Substitutions in a nanobody against a tapeworm dynein light chain

The target is a dynein light chain from Cyclophyllidea: MSLQKLKIDCEEGLLDTAIEAARKALSQSDSNRSRASYVRRVMDEKYGQAWCCVVGRDFGSELPYLPNHFAFFTVDNVSFLVCKSSENVIT

The starting binder is this nanobody, with residues numbered sequentially along each chain: QVQLVESGGGLVQPRGSLRLSCAASGFTESIYFVSWYRQAPGKEREMVSTISTDDGSTNYSDSVKGRFTISRDNAKNTVYLHMNSLKPEDTAVYYCNARTLDESPWGQGTQVTVSS

Structure prediction before any mutation:
């Protein structure tokens, strides 16, 4: 397993959750869309809505995000960009 | 809680076919992935195939690509593994696994034996 942190603007506990979700998604699916969906839902459940997740190998991105709610890392050469775009969704 | 029950295993001749079923019960809306794994005697459990419940996308290990097909019947909360062109090397106990946010429950397994 290879982990590389590319840009981190979040607390360690949040980062650890995102990395763990990424590892589970990698072990279960080859579909980057399904991987992104799983990771996003883990983050929504644990930290409140609304999270975004992008999964791929080579992409450019520019996303506004809430301070302290951004993690961009790779696991086994698959990149995960995880960020929170808004504080919440009224439920 | 999610419970999984496998069925459909048995004895089959080489180049034969078999369909395994994995019936899910309980809080099945919490399932994000359903996977088939297998374990041959003296070997570690290995992934065979996975299907995503959100968009139906599938993946397969190299050893089964082109021979096995995974599919899902949403109305019955059942996932199938259709195995074709079976080889003696496919002999194993096949296990169904589900991935939820917090849990990864397993079924009890079903034996598939391909005569040599």
């Amino acid at each position: 397993m290879s982990l590389q942190k590319l840009k981190i603007d979040c607390e360690e506990g949040l980062l650890d959750t995102a990395i763990e979700a990424a590892r589970k998604a990698l072990s279960q699916s080859d579909s980057n869309r399904s991987r992104a969906s799983y990771v996003r839902r883990v983050m929504d459940e644990k930290y409140g809505q609304a999270w975004c997740c992008v999964v791929g190998r080579d992409f450019g991105s520019e996303l506004p995000y809430l301070p302290n709610h951004f993690a961009f890392f790779t696991v086994d050469n698959v990149s995960f960009l995880v960020c929170k775009s808004s504080e919440n969704v009224i439920t | 809680q999610v419970q999984l029950v496998e069925s459909g295993g048995g004895l089959v001749q080489p180049r034969g076919s078999l369909r395994l079923s994995c019936a899910a019960s309980g809080f099945t809306e919490s399932i994000y992935f359903v996977s088939w794994y297998r374990q041959a005697p003296g070997k570690e459990r290995e992934m065979v195939s996975t299907i995503s419940t959100d968009d139906g996308s599938t993946n397969y290990s190299d050893s089964v690509k082109g021979r096995f097909t995974i599919s899902r019947d949403n109305a019955k909360n059942t996932v199938y593994l259709h195995m074709n062109s079976l080889k003696p090397e496919d002999t194993a106990v096949y296990y169904c696994n589900a991935r939820t946010l917090d849990e990864s429950p397993w079924g009890q397994g079903t034996q598939v034996t391909v005569s040599s």

All structures and effects on binding are computed estimates, and none has been tested experimentally.

The first mutant combines N59K, R99M and L101N. The binder's Asn59 rests on target Asp30, its Arg99 on target Lys24, Gln28 and Tyr38, and its Leu101 on target Val42 and Glu45. I'd call the trio a predicted winner for binding, and it becomes the incumbent, the best design so far. Lys59 forms a salt bridge with target Asp30 and hydrogen-bonds to the backbone of target Leu26 and Ser27. Met99 and Asn101 keep their predecessors' packing, and methionine removes a positive charge beside target Lys24. Both charge changes plausibly help, but the credit is shared.

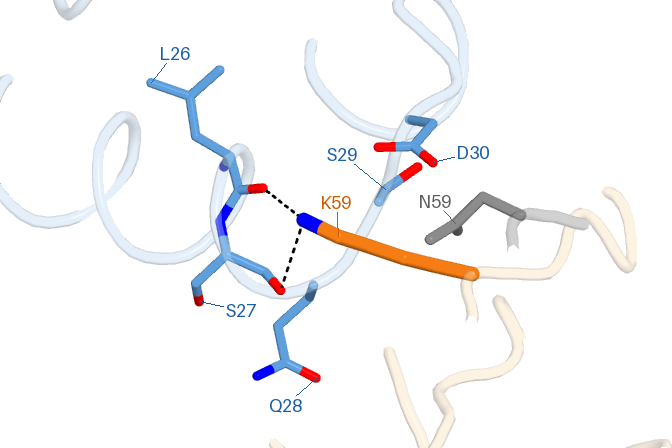
N59K beside target Leu26 to Asp30, with the old side chain gray, the new one orange and target residues blue. The close-ups each come from a single predicted structure, whose polar contacts are dashed; a bond that most other predictions lack is treated as absent in the text.

K59N alone reverts the lysine that holds target Asp30 and the nearby backbone. In silico, affinity falls far below the incumbent's. No reliable bound arrangement emerges, suggesting that the lysine's charge and reach anchor this design.

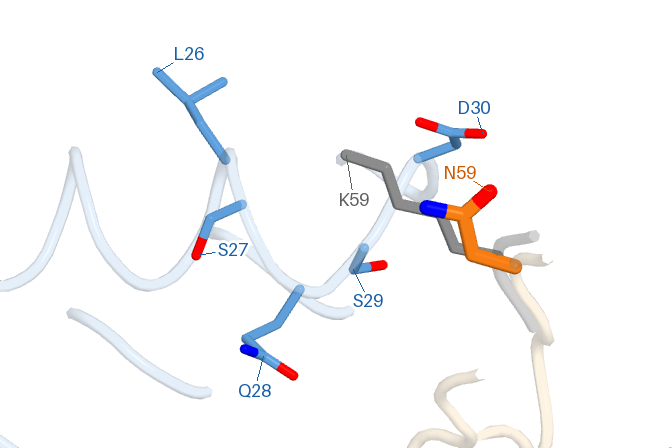
K59N beside target Leu26 to Asp30.

Y32D replaces a CDR1 tyrosine lying against target Tyr38 and Arg41. In the modeled complex, this is an affinity-neutral change, and the incumbent stays. Asp32 still touches target Tyr38 and forms a salt bridge with Arg41, perhaps just repaying the loss of the ring.

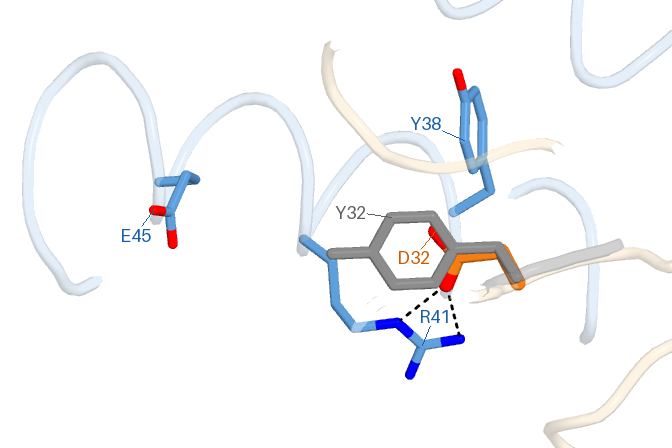
Y32D with target Tyr38, Arg41 and Glu45.

The next mutant joins Y32N and K59N to S57H, which replaces a serine hydrogen-bonded to target Ser34. With all three in place, binding is expected to stay about level, and the incumbent is kept. Asn32 hydrogen-bonds to target Arg41, while His57 hydrogen-bonds to target Asp30 and touches Ser31. Since K59N alone is so costly, its companions apparently compensate, possibly through the histidine's hold on that same aspartate.

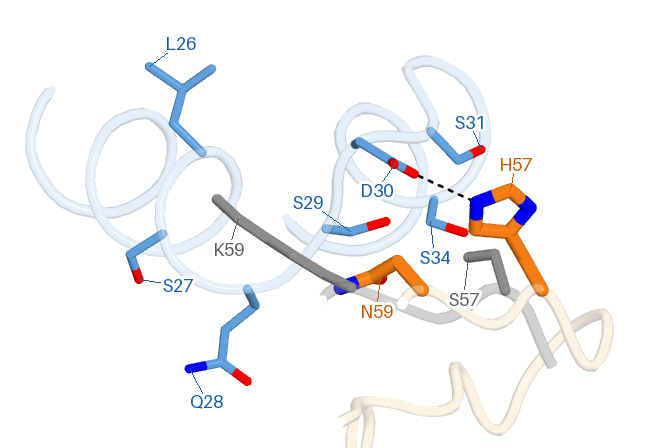
K59N and S57H along target Leu26 to Ser31 and Ser34.

D54L removes a CDR2 aspartate that, in the incumbent, pairs with target Arg41. After this substitution, the binder is predicted to bind tighter, and the mutant takes over. Leu54 packs against target Ser34, Ser37, Tyr38 and Arg41. Covering this helix surface may be worth more than a salt bridge, whose partners must give up water to meet.

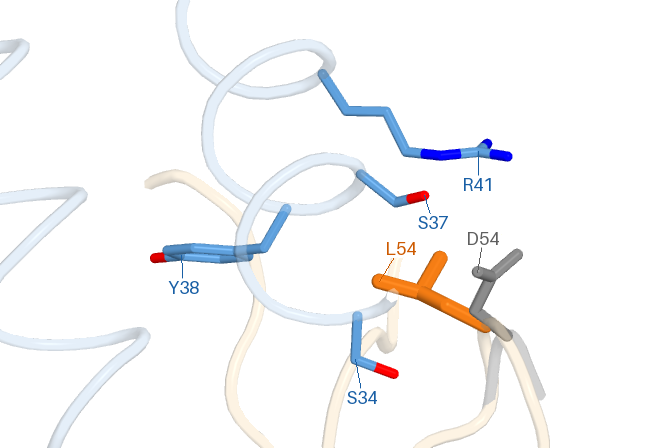
D54L with target Ser34, Ser37, Tyr38 and Arg41.

Y32F, S35L and T100D come together. The binder's Tyr32 lies on target Tyr38 and Arg41, its Ser35 hydrogen-bonds to target Gln28, and its Thr100 backbone bonds to target Tyr38. The result is predicted to be a far looser binder than the incumbent and is dropped. It has no dependable pose to inspect, though leucine cannot supply the serine's hydrogen bond.

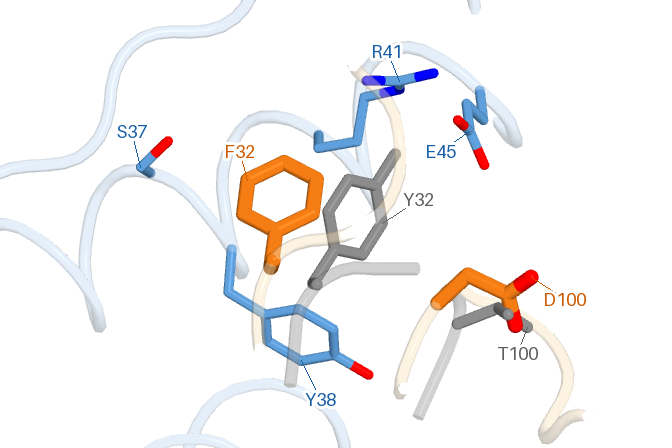
Y32F and T100D near target Ser37, Tyr38, Arg41 and Glu45.

F33L and K59G alter the phenylalanine that sits among target Gln28, Ser29, Ser34 and Tyr38, and the lysine paired with target Asp30. I'd call this pair a heavy predicted loser, so the incumbent stands. The model finds no convincing complex. Losing the lysine could suffice, so the ring's own importance is unresolved.

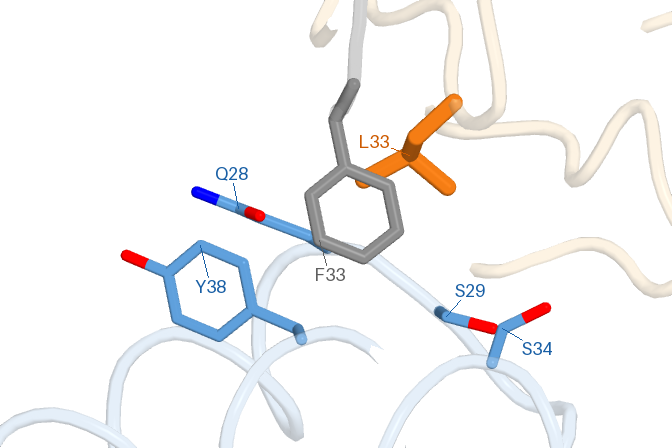
F33L among target Gln28, Ser29, Ser34 and Tyr38.

L54E puts an acid in place of the leucine covering the target helix from Ser34 to Arg41. In silico, affinity declines, and leucine is retained. Glu54 makes a salt bridge with target Arg41 and a hydrogen bond to Ser37, but the binder's Ser52 and Asp55 lose bonds to target Ser34 and Ser31, respectively. Both acids trail leucine, which suggests a preference for nonpolar packing.

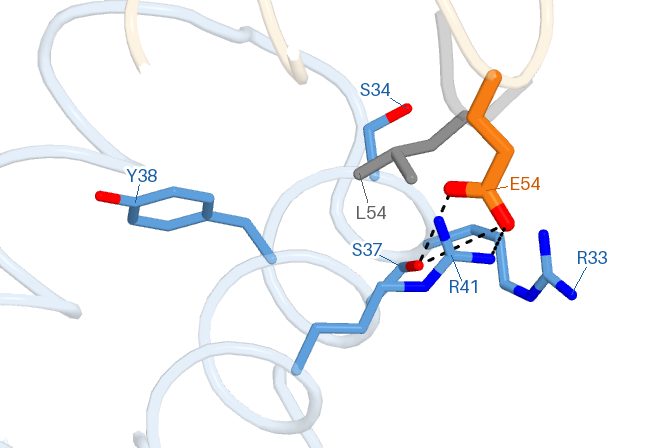
L54E with target Arg33, Ser34, Ser37, Tyr38 and Arg41.

Y32D returns with T58A. The binder's Tyr32 lies on target Tyr38 and Arg41, while its Thr58 has no lasting contact. For the modeled complex, the pair is affinity-enhancing, and both substitutions are carried forward. Asp32 forms a salt bridge with target Arg41, which also gains hydrogen bonds to the binder's Glu29 backbone and Asn101. Leu54 shifts onto target Arg33, and Ala58 makes no steady contact. Y32D was neutral earlier, so the gain may reflect T58A, or Asp54 no longer competing for the arginine.

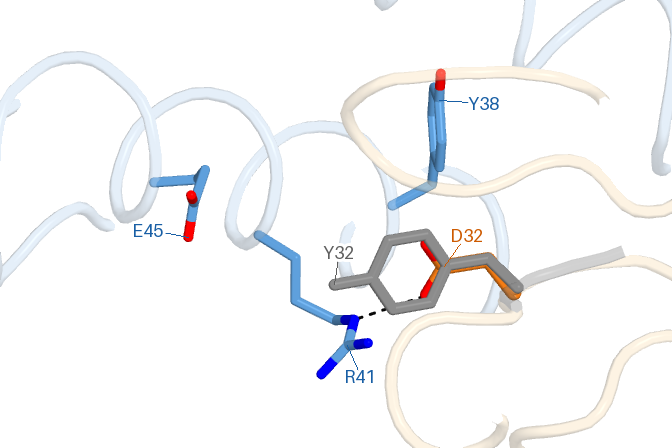
Y32D with target Tyr38, Arg41 and Glu45.

I31Q changes an isoleucine that only grazes target Arg41. With this substitution, binding is expected to decrease, and the incumbent remains. The binder's Gln31 finds no stable partner, and its Glu29 and Asn101 lose their bonds to target Arg41, with Asn101 turning to target Glu45. The effect may be indirect, through loop shape.

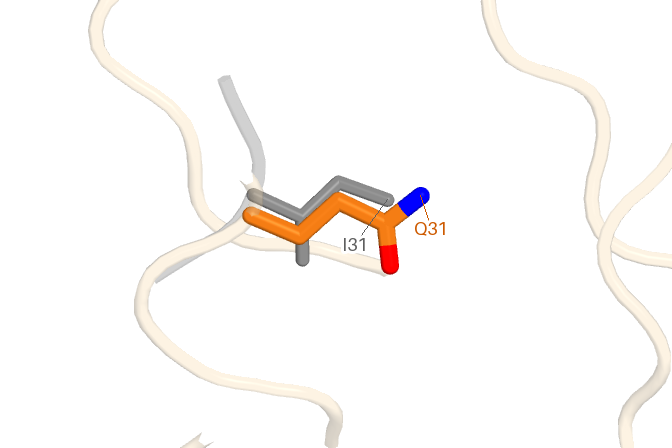
I31Q, with no target residue close enough to draw.

D32E lengthens the acid paired with target Arg41, while D55N neutralizes an aspartate hydrogen-bonded to target Ser31 and Ser34. After these substitutions, the binder is predicted to bind far more loosely, and neither is kept. No trustworthy pose results. Even conservative swaps may upset polar contacts that depend on exact reach or charge, though either could be responsible.

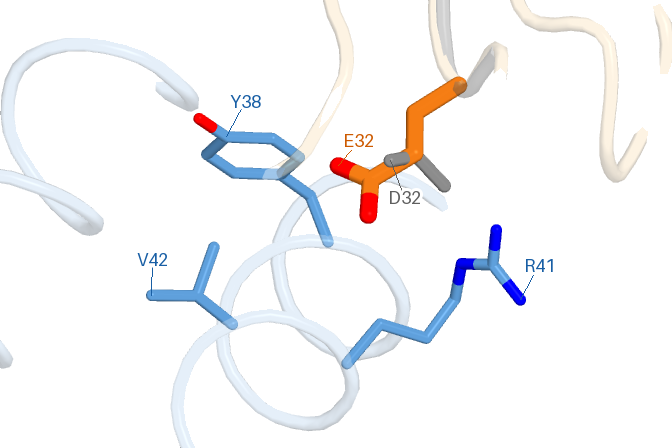
D32E overlaid on the incumbent's pose, near target Tyr38, Arg41 and Val42.

I31Y, V34Y and D102S affect binder residues with little or no contact: only Ile31 brushes target Arg41. This mutant is predicted to be a tighter binder and becomes the incumbent. Neither new tyrosine steadily touches the target, and Ser102 just reaches target Glu45. Removing an acid near that glutamate may help, but the contacts do not clearly explain the gain, especially as the bonds to target Arg41 lost with I31Q disappear here too.

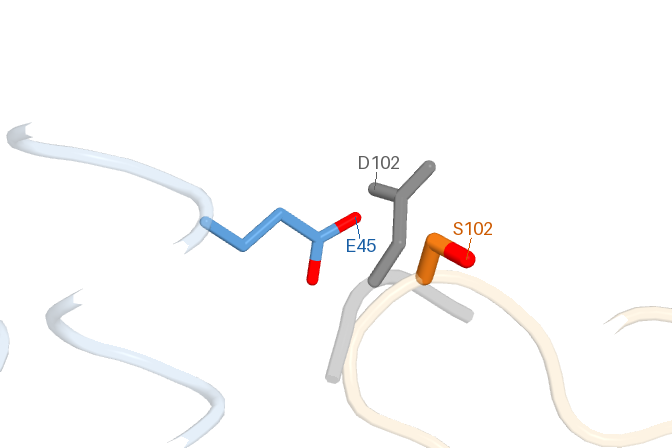
D102S near target Glu45.

S35Q enlarges the serine that hydrogen-bonds to target Gln28. I'd call it a predicted loser by a wide margin, and serine stays. Gln35 still bonds to target Gln28, but the binder's Tyr37 loses its own bond to that residue, and Thr50 trades packing there for a backbone hydrogen bond. The longer side chain probably crowds a snug site.

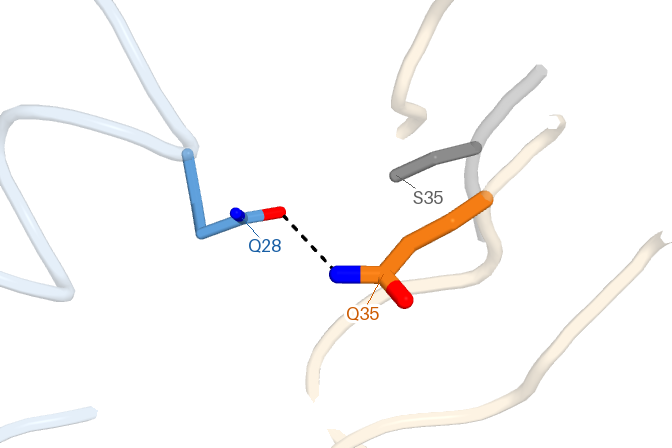
S35Q beside target Gln28.

S30T, T100G and E103S follow. The binder's Ser30 bonds through its backbone to target Arg41, its Thr100 lightly touches target Tyr38 and Arg41, and its Glu103 has no steady partner. In silico, affinity improves, and all three are adopted. Thr30 keeps the backbone bond and adds packing on target Arg41, while Asn101 now packs on that arginine and bonds to its backbone. Gly100 and Ser103 contribute little direct contact. Glycine might let CDR3 settle closer, but no substitution is isolated.

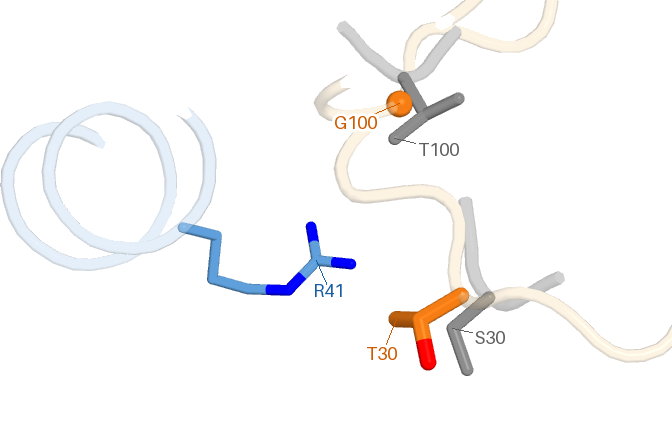
S30T and T100G near target Arg41.

T50Y, G100D and S102N replace a threonine resting on target Gln28 and residues that skim target Tyr38 and Glu45, respectively. In the model, the combination is strongly affinity-reducing and is discarded. It yields no credible complex. Tyrosine may be too bulky beside target Gln28, and Asp100 has now appeared in two poor mutants, though never alone.

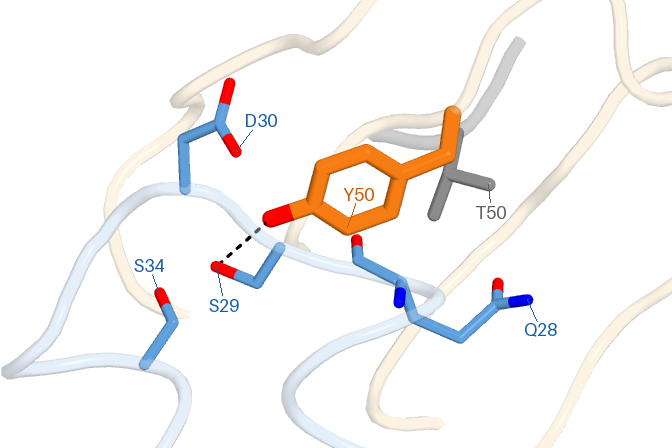
T50Y near target Gln28, Ser29, Asp30 and Ser34.

T30I, K59L and N101G change the binder's Thr30 on target Arg41, its Lys59 on the target's Asp30 loop, and its Asn101 on target Arg41, Val42 and Glu45. Binding is expected to drop sharply, leaving the incumbent in place. Ile30 keeps only the backbone bond, Leu59 merely rests on target Gln28, and Gly101 loses contact. Stripping polar anchors from both ends of the interface is the likely cause.

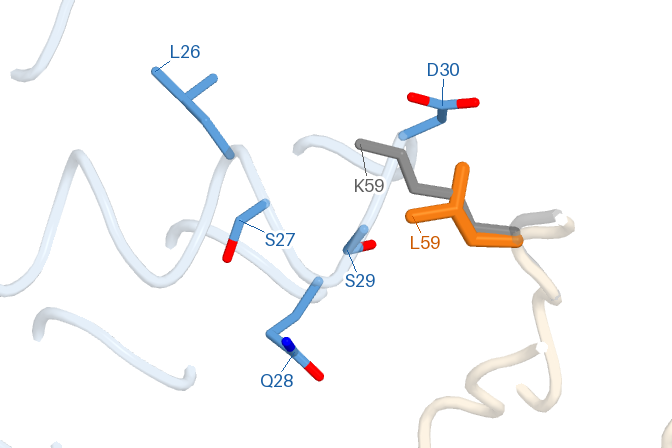
K59L beside target Leu26 to Asp30.

D32Q, F33Q and T50L replace the acid paired with target Arg41, the ring between target Gln28 and Tyr38, and the threonine against target Gln28. Afterward, the binder is predicted to bind much more loosely, so the incumbent holds. No pose is reliable enough to apportion blame, but a salt bridge and central aromatic packing are given up together.

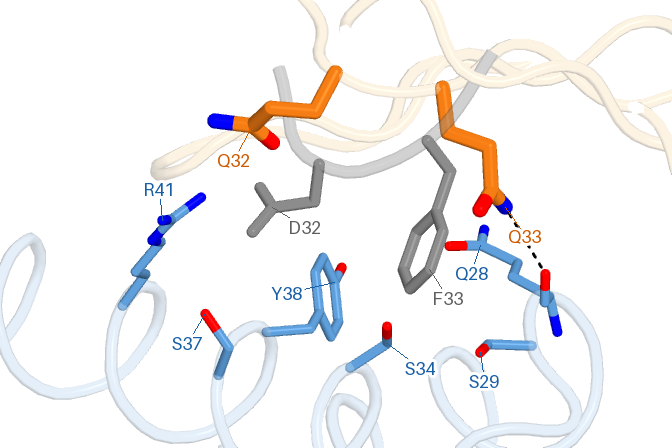
F33Q and D32Q near target Gln28, Ser34, Tyr38 and Arg41.

L54R replaces the leucine now packed on target Arg33. The mutant is predicted to be a far looser binder and is set aside. Arg54 touches target Ser37 but brings its positive charge close to Arg33, and the binder's Asn101 loses its hold on target Arg41. Repulsion is a likely contributor, and leucine outperforms every charged residue tried here.

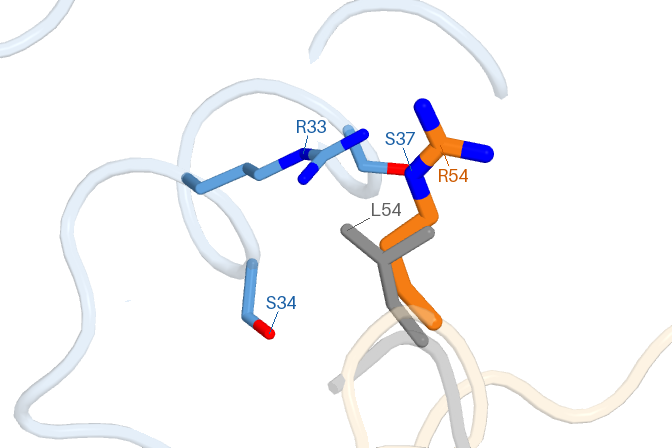
L54R with target Arg33, Ser34 and Ser37.

The best design overall is the incumbent that gained S30T, T100G and E103S. It has a confidently modeled interface and is predicted to bind far better than the starting nanobody: QVQLVESGGGLVQPRGSLRLSCAASGFTETYDFYSWYRQAPGKEREMVSTISTLDGSAKYSDSVKGRFTISRDNAKNTVYLHMNSLKPEDTAVYYCNAMGNSSSPWGQGTQVTVSS

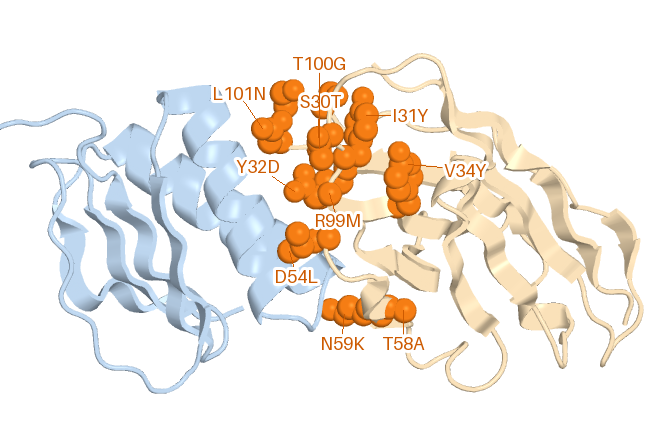
The final complex, with the target pale blue, the binder pale orange and side chains that differ from the start as orange spheres.

The predictions favor a binder that grips the target's Asp30 loop at one end and its Arg41 at the other. Lysine at binder position 59 is the best-supported anchor, pairing with target Asp30 and bonding to the neighboring backbone. Around target Arg41, the favored set is the binder's Thr30, Asp32 and Asn101, although position 32 also tolerates tyrosine in an earlier background. Between these ends, the binder's Phe33 and uncharged Met99 pack on target Gln28 and Tyr38, while its Ser35, Tyr37 and Thr50 surround that glutamine. Position 54 favors nonpolar leucine, with the binder's Ser52 and Asp55 supplying hydrogen bonds to the target's Ser31 and Ser34 patch.

The predictions argue against charge at binder position 54, a larger side chain at 35, glutamine at 31, and losing Lys59 without compensation. Bulk at 50, aspartate at 100 and replacements for Phe33 or Asp55 also look risky, though that evidence comes only from combined substitutions.